# Editing an antibody against a KTSC domain protein

The target is a KTSC domain-containing protein from Sphingomonadales: MPQAGLTMLGENFVSSAIASGRYHLASCRMSLMFTSGRSFDFCHVPLRIWEGLCAAPSKGRYYNQFIRDKFNCR

The starting binder is an antibody Fv: VH: QVQLVESGGGLIQPGGSLRLSCAVSGFTISNLISTWVRQAPGKGLEWVSVIFPSGSTYYADSVVGRFTISRDNSKNTLYLQMNSLRAEDTAVYYCASSKFSGESFYSFKYWGQGTLVTVSS VL: DIQMTQSPSTLSASVGDRVTITCRASQSIYSYLAWYQQKPGKAPKLLIYDASSLQSGVPSRFSGSGSGTEFTLTISSLQPDDFATYYCQQVYGSSFGTFGQGTKVDIK

Backbone model:
């Protein structure tokens, strides 16, 4: 198990909406690459949200329900 | 209606190994966030490990490298494999779970009765 | 890692008293906090989730408040059944599920 402060989780998704994501365990920061080629950053993302995205049958629906407009960085 | 029952606790010498089981009924374990929490005699609660529906696992620093959380979906059972046991691992071990969506978001509603592990010469 | 510190460690109170227990996080956990009650020899029981939401079946004299780094569990009118130890738990970060050290409530 790597140290939490150094650990970056990454996933390539099988999804029509979201191509991949990365999650920093210690900072709770997430970045998502959309299939459009655009990337967005999210802040203060609880681990359960990242794990939910990884497990969701539809990444796009999960994003719209639990992530969209909820974790804006300032 | 989710019920959890731990088993496998006992007396073991330092350096030994033990596997705890947590039988789950009333819900499918692959859709639970499941955790082990321990409590040394007369002490507070200490989180040990968690497994998510995705299969991802996380561990407290005090047990990483020695303990392994796992599940067997066909038996609807959670496990904790404990290796290289130390006296400070002596505790009651609880399994606890949260439904992944729809209930008690971010908290553990369902708990077992606990199983005692004693690590002593 | 996120550390959770409860205060007080113990308290004594009479039936009917208003009891307040505080939990502090070493960094913001927003509202991702749960409260549990534990009686000797029993598993913990969930009281409050999401900092302030009352779990089904829990008496309404229990309430939770706070966000960020400071949280409070309140028992508005202490009953004999409330003699127990209370724990907060953060469910936000990578040290998933760390608990406060507990607050023992003794009834006078």
């Amino acid at each position: 198990m790597p140290q939490a402060g150094l650990t970056m989780l990454g996933e390539n998704f099988v999804s029509s909406a979201i191509a991949s994501g990365r999650y920093h365990l210690a900072s709770c920061r997430m970045s998502l690459m959309f299939t459009s080629g655009r990337s967005f950053d999210f802040c203060h993302v609880p681990l359960r949200i990242w794990e939910g995205l990884c497990a969701a049958p539809s990444k796009g629906r999960y994003y719209n329900q639990f992530i969209r407009d909820k974790f804006n960085c300032r | 209606q989710v019920q959890l029952v731990e088993s496998g606790g006992g007396l073991i010498q330092p350096g030994g190994s033990l596997r705890l089981s947590c039988a789950v009924s009333g819900f499918t374990i692959s859709n639970l966030i499941s955790t082990w929490v321990r409590q040394a005699p007369g002490k507070g609660l200490e989180w040990v490990s968690v497994i998510f529906p995705s299969g991802s696992t996380y561990y407290a620093d005090s047990v990483v490298g020695r303990f392994t959380i796992s599940r067997d979906n066909s038996k609807n059972t959670l496990y904790l494999q404990m290796n290289s046991l130390r006296a400070e691992d002596t505790a009651v071990y609880y399994c606890a779970s949260s439904k992944f969506s729809g209930e008690s978001f971010y908290s553990f509603k369902y708990w077992g009765q606990g199983t005692l592990v004693t690590v002593s010469s | 890692d996120i550390q959770m510190t409860q205060s007080p460690s113990t308290l004594s109170a009479s039936v009917g008293d208003r009891v307040t227990i505080t939990c502090r996080a070493s960094q913001s956990i927003y509202s991702y906090l749960a409260w549990y009650q534990q009686k000797p020899g029993k598993a913990p029981k969930l009281l409050i989730y999401d900092a302030s939401s009352l779990q089904s079946g829990v008496p309404s004299r229990f309430s939770g408040s706070g966000s960020g780094t400071e949280f409070t569990l309140t028992i508005s009118s202490l009953q004999p059944d409330d003699f127990a130890t209370y724990y907060c738990q953060q469910v936000y970060g990578s040290s998933f599920g760390t608990f406060g050290q507990g607050t023992k409530v003794d009834i006078k």

HC and LC mark the binder's heavy and light chains, and residues without either label belong to the target. Numbering runs sequentially along each chain, not by an antibody scheme. All structures and outcomes here are computer predictions, with nothing measured at the bench.

The site centers on a helical stretch from Leu47 to Ala55, with loop residues Leu25, His44 and Pro46 nearby. At the start, the HC's CDR-H2 loop meets Leu47 and Glu51, CDR-H3 lies against Arg48, and the LC covers His44 and Pro46. Each trial edits the best design so far, called the reference, and is compared with it.

## 1. HC I33V and HC Y58R

HC Ile33, in CDR-H1, has no steady contact with the target. HC Tyr58, in CDR-H2, packs against Leu25, Leu47 and Glu51 and hydrogen bonds to Glu51.

Predicted binding drops sharply with these edits, and both are discarded. No reliable pose emerges. Arginine could in principle pair with Glu51, but it may be a poor substitute for a ring lying against leucines. The edit at HC 33 could also contribute.

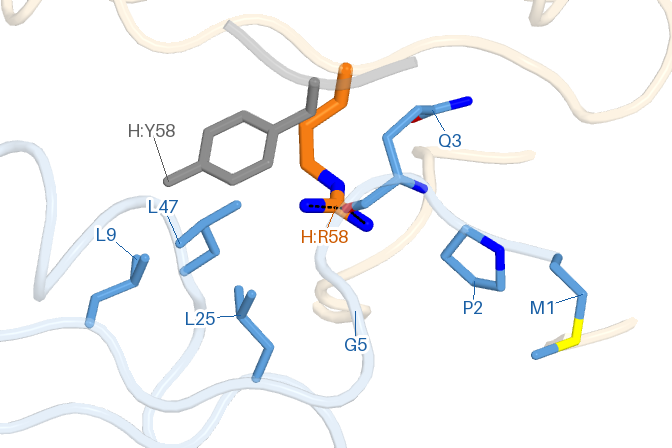
HC Y58R near Leu9, Leu25 and Leu47, with the old side chain in gray, the new one in orange and target residues in blue. In every panel, a dashed line is a polar contact in that particular model; the text follows the consensus of the predictions, so the two can differ.

## 2. HC S56H

HC Ser56, in CDR-H2, hydrogen bonds to Glu51.

With S56H, predicted binding improves, and this variant becomes the reference. Histidine keeps the hydrogen bond and adds packing against Glu51 and Cys54, while HC Phe105 gains a backbone hydrogen bond to Arg48. The ring probably helps by covering surface that serine cannot reach while still offering the carboxylate a partner.

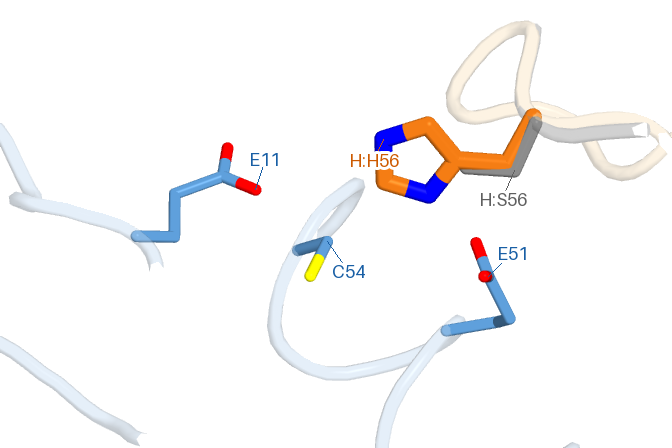
HC S56H with Glu11, Glu51 and Cys54.

## 3. LC Y30H

LC Tyr30, in CDR-L1, packs against His44 in the current reference.

For this variant the predicted result is parity, so the reference stands. Histidine keeps the packing and forms a hydrogen bond to His44. That bond may merely offset the smaller ring and the cost of taking polar groups out of water.

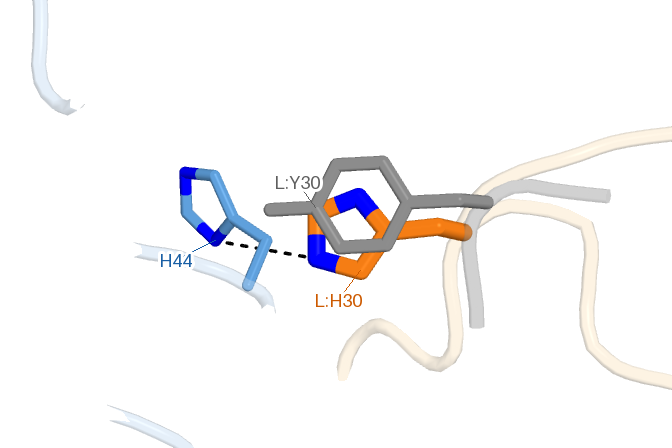
LC Y30H beside His44.

## 4. LC Y32R

LC Tyr32, also in CDR-L1, rests on Pro46.

Y32R is predicted to be strongly unfavorable and is dropped. The complex has no dependable pose. Aromatic faces stack well on proline rings, and a flexible, charged arginine probably cannot replace that fit. It may also bring positive charge too close to Arg48.

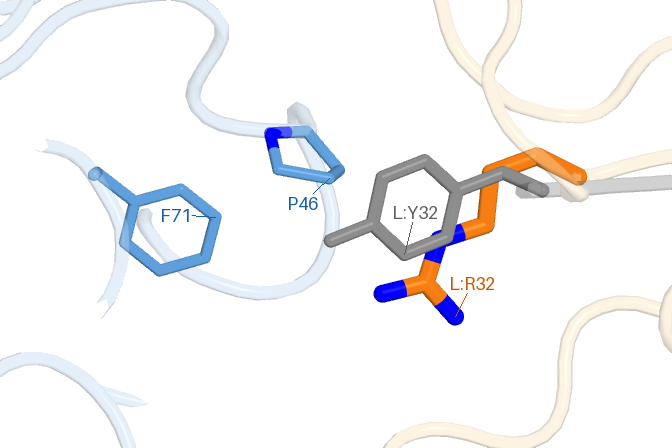
LC Y32R with Pro46 and Phe71.

## 5. HC F52S and LC V91L

HC Phe52, in CDR-H2, packs against Leu47, Arg48 and Glu51. LC Val91, in CDR-L3, makes no consistent contact.

Given these edits, predicted binding falls, and neither is kept. HC Ser52 packs on and hydrogen bonds to Glu51 but misses Leu47 and Arg48, and HC Ser54 loses its own bond to Glu51. LC Leu91 grazes Arg48, and LC Phe96 now meets Leu47. The lost ring is a plausible cause, since the new hydrogen bond only replaces another, though the leucine's share is unknown.

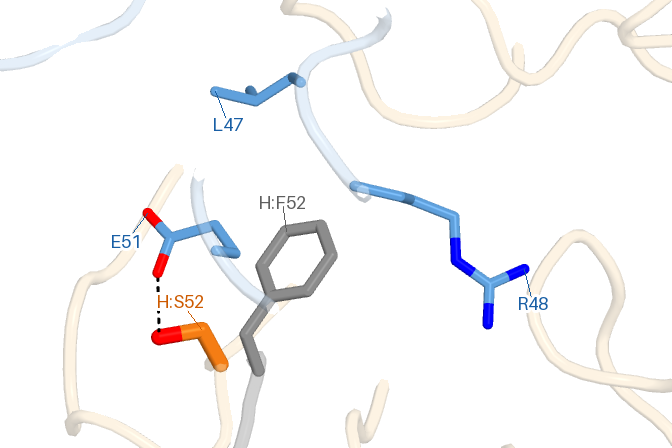
HC F52S with Leu47, Arg48 and Glu51.

## 6. HC Y59H and LC V91M

HC Tyr59, in CDR-H2, only brushes Gln3, and LC Val91 has no steady partner.

Predicted binding holds level, and the reference is unchanged. HC His59 makes no lasting contact, LC Met91 lightly touches Pro46 and Arg48, and HC Tyr58 loses its packing on Leu25. Both edited positions appear peripheral, although small gains and losses could be canceling.

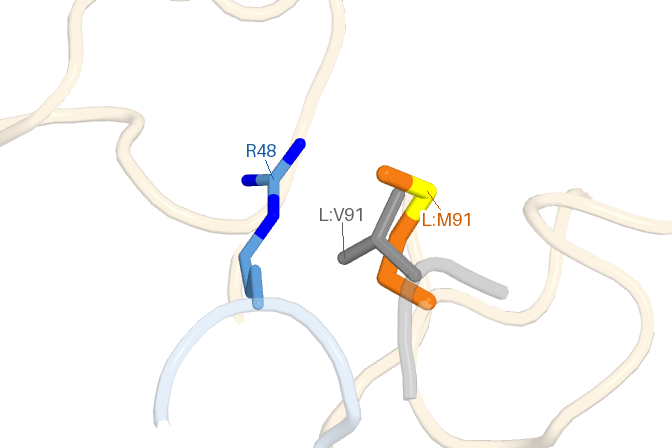
LC V91M near Arg48.

## 7. HC Y58R and LC Y30L

HC Tyr58 lies against Leu25, Leu47 and Glu51, with its hydrogen bond to Glu51. LC Tyr30 packs on His44.

The predicted result is a large loss with no trustworthy pose, so both edits are set aside. Y58R has now accompanied such a loss with two different partner edits. That casts suspicion on the arginine, although it is not tested alone.

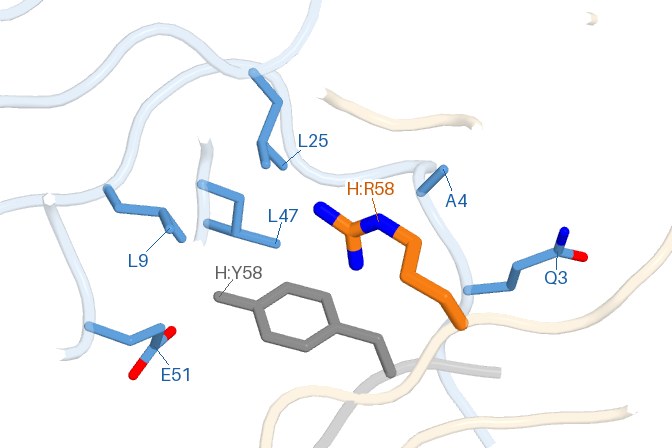
HC Y58R among Leu9, Leu25, Leu47 and Glu51.

## 8. HC Y58V and LC F96D

HC Tyr58 again starts out bridging the leucines and Glu51. LC Phe96, in CDR-L3, just reaches Arg48.

This pair is predicted to be highly unfavorable and is not kept. No convincing pose forms. Valine is hydrophobic, but it lacks tyrosine's reach and hydroxyl. Aspartate might pair with Arg48, yet it could also bury a charge near Leu47. Either change could account for the loss.

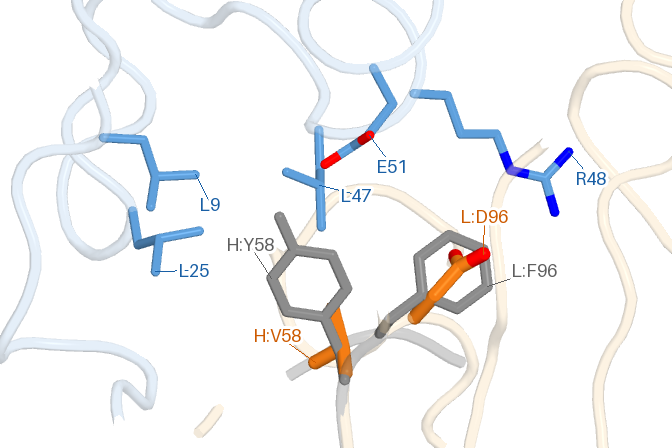
HC Y58V and LC F96D in a superposition with Leu25, Leu47, Arg48 and Glu51.

## 9. HC Y59K

HC Tyr59 has only its glancing contact with Gln3.

Given Y59K, predicted binding stays level, and the tyrosine remains. Lysine finds no steady partner. With histidine also tolerated here, this side chain seems to matter little, even though it is next in sequence to HC Tyr58.

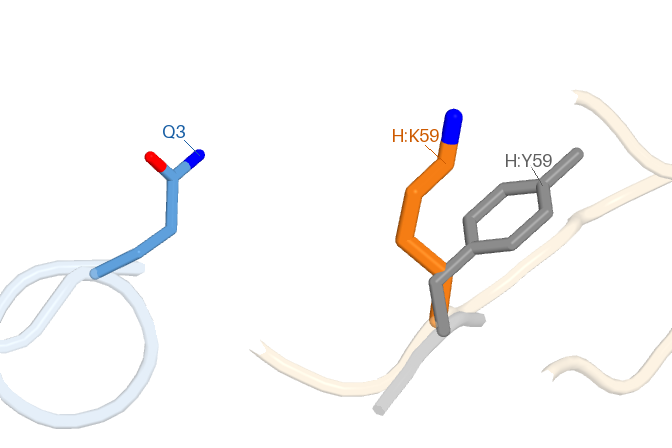
HC Y59K near Gln3.

## 10. LC Y30H and LC S94A

LC Tyr30 packs on His44. LC Ser94, in CDR-L3, sits against Ala4 and Leu25.

Predicted binding improves over the reference, and both edits are carried forward. LC His30 packs on and hydrogen bonds to His44. LC Ala94 keeps Leu25 but leaves Ala4, and LC Phe96 gains packing on Leu47. Y30H alone made no clear difference in trial 3, which points to S94A or to the combination. A methyl group may suit the surface of Leu25 better than a hydroxyl does.

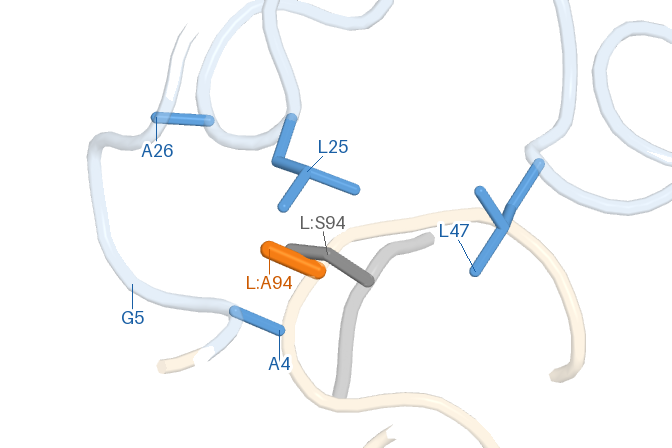
LC S94A with Ala4, Leu25, Ala26 and Leu47.

## 11. HC S54N and HC F100W

HC Ser54, in CDR-H2, hydrogen bonds to Glu51. HC Phe100, in CDR-H3, packs on Gly52 and Ala55.

The prediction for this variant is a steep loss, and the reference stays. No reliable pose is found. Both edits add bulk close to the helix: asparagine may disturb the bonding around Glu51, and tryptophan may not fit where phenylalanine lies against glycine and alanine. Their effects cannot be separated.

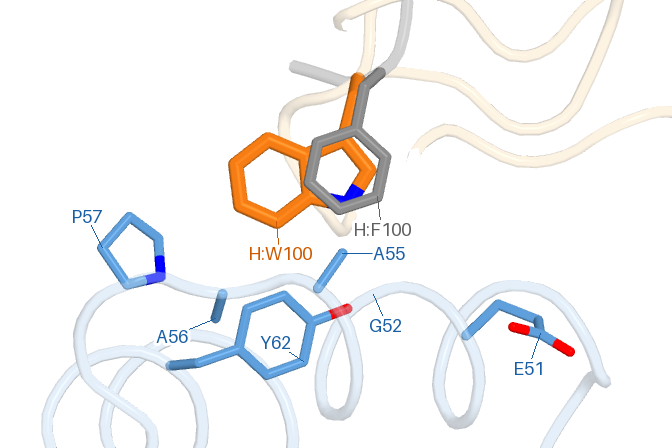
HC F100W with Glu51, Gly52, Ala55 and Tyr62.

## 12. HC F52K and HC T57E

HC Phe52 covers Leu47, Arg48 and Glu51. HC Thr57, also in CDR-H2, skims Met1.

These edits are predicted to be very unfavorable, and both are dropped. The model cannot place the binder with confidence. Lysine might complement Glu51, but it gives up the ring and puts positive charge near Leu47 and Arg48. The added glutamate could play a part too.

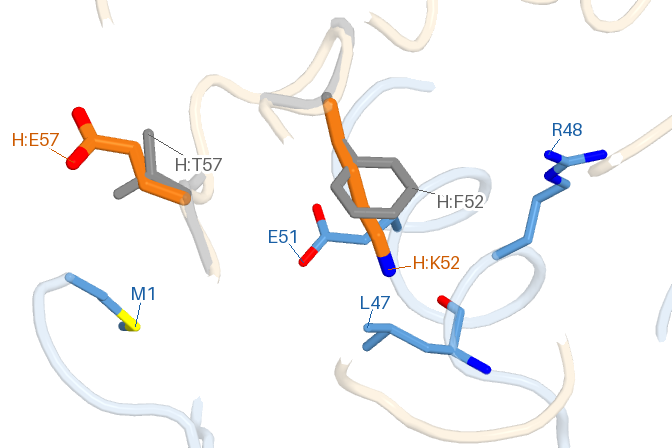
HC F52K and HC T57E in a superposition with Met1, Leu47, Arg48 and Glu51.

## 13. HC I33Y

HC Ile33 makes only faint contact with Arg48 in this reference.

Predicted binding drops with I33Y, so isoleucine stays. Tyrosine does pack on Arg48, and the contacts alone do not explain the loss. One possibility is crowding, as the larger ring enters an area that other binder aromatics already serve.

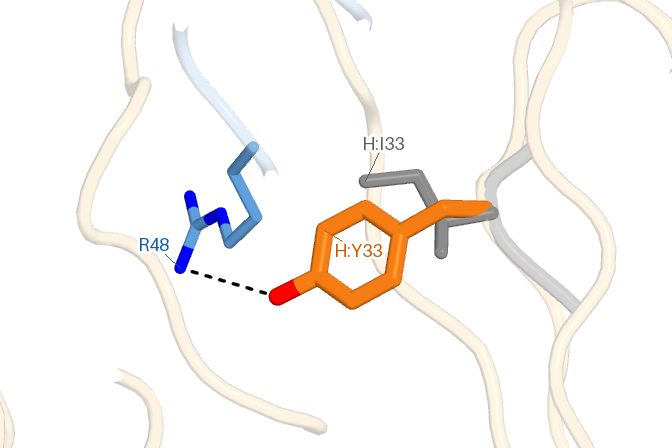
HC I33Y beside Arg48.

## 14. HC S107E and LC H30S

HC Ser107, in CDR-H3, has no regular target contact. LC His30 packs on and hydrogen bonds to His44.

Predicted binding holds steady, and neither edit is adopted. Neither new side chain keeps in touch with the target. Elsewhere, HC Glu103 gains a backbone hydrogen bond to Arg48 and HC Ser104 packs on Ile49. Either the His44 contact is worth little, or these CDR-H3 gains make up for it.

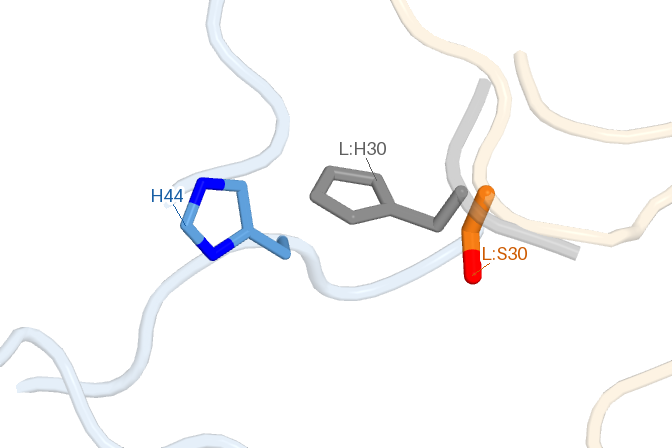
LC H30S near His44.

## 15. HC I33A and HC S104T

HC Ile33 grazes Arg48, and HC Ser104, in CDR-H3, has no steady contact.

The predicted result is a gain, and this variant becomes the reference. HC Ala33 makes no consistent contact, while HC Thr104 lightly touches Arg48. Such small contact changes explain little. Alanine may relieve crowding, which would fit the tyrosine result in trial 13, or threonine may steady the loop. Neither edit is isolated.

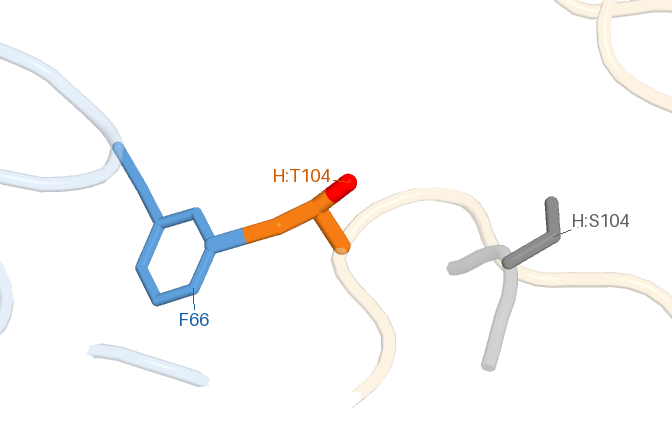
HC S104T, with the two binders superimposed and Phe66 shown.

## 16. HC F52N and HC Y58P

HC Phe52 packs on Leu47 and Glu51. HC Tyr58 now lies against Leu9, Leu25, Leu47 and Glu51, still hydrogen bonding to Glu51.

The pair is predicted to be strongly unfavorable and is discarded. No credible pose remains. Removing both rings probably leaves Leu47 poorly covered, and proline may also distort the CDR-H2 backbone.

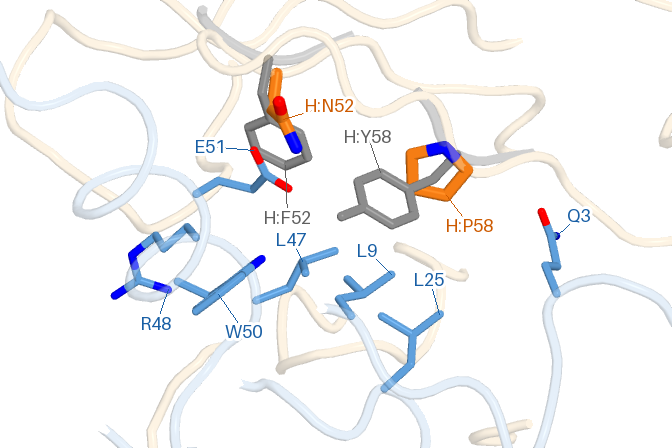
HC F52N and HC Y58P in a superposition with Leu9, Leu25, Leu47 and Glu51.

## The final design

The best design comes from trial 15 and carries HC I33A, S56H and S104T with LC Y30H and S94A. Its predicted binding is far better than the starting design's, and its interface is modeled with moderate confidence.

Final sequence: VH: QVQLVESGGGLIQPGGSLRLSCAVSGFTISNLASTWVRQAPGKGLEWVSVIFPSGHTYYADSVVGRFTISRDNSKNTLYLQMNSLRAEDTAVYYCASSKFSGETFYSFKYWGQGTLVTVSS VL: DIQMTQSPSTLSASVGDRVTITCRASQSIHSYLAWYQQKPGKAPKLLIYDASSLQSGVPSRFSGSGSGTEFTLTISSLQPDDFATYYCQQVYGASFGTFGQGTKVDIK

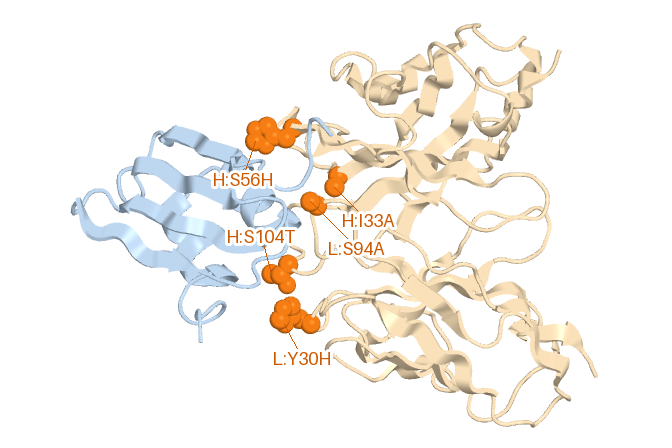
The final complex, with the target in pale blue, the binder in pale orange and side chains that differ from the start as orange spheres.

## What this target wants

The predictions favor aromatic rings over the surface around Pro46 and Leu47. LC Tyr32 on Pro46 has direct support from a single edit. Every variant replacing HC Phe52 or HC Tyr58 also loses ground, though always with a second edit present. LC Tyr92, never edited, packs on Cys28, His44 and Pro46 and makes a backbone hydrogen bond with Leu47. HC Phe100, Phe105 and Tyr106 pack around Arg48.

At Glu51, the favored design uses uncharged hydrogen bond donors: HC Ser54, His56 and Tyr58. Histidine at HC 56 is the clearest single gain, probably because it adds packing while keeping the bond. Alanine at HC 33 and LC 94 and threonine at HC 104 are favored as parts of paired edits, while HC 59 and LC 30 appear to allow some variety.

The predictions argue against swapping the central rings for charged or small residues, even with an opposite charge nearby. They also disfavor a bulky ring at HC 33 and enlarging HC 54 and HC 100 together. An added contact appears most useful when the existing packing and hydrogen bonds stay in place.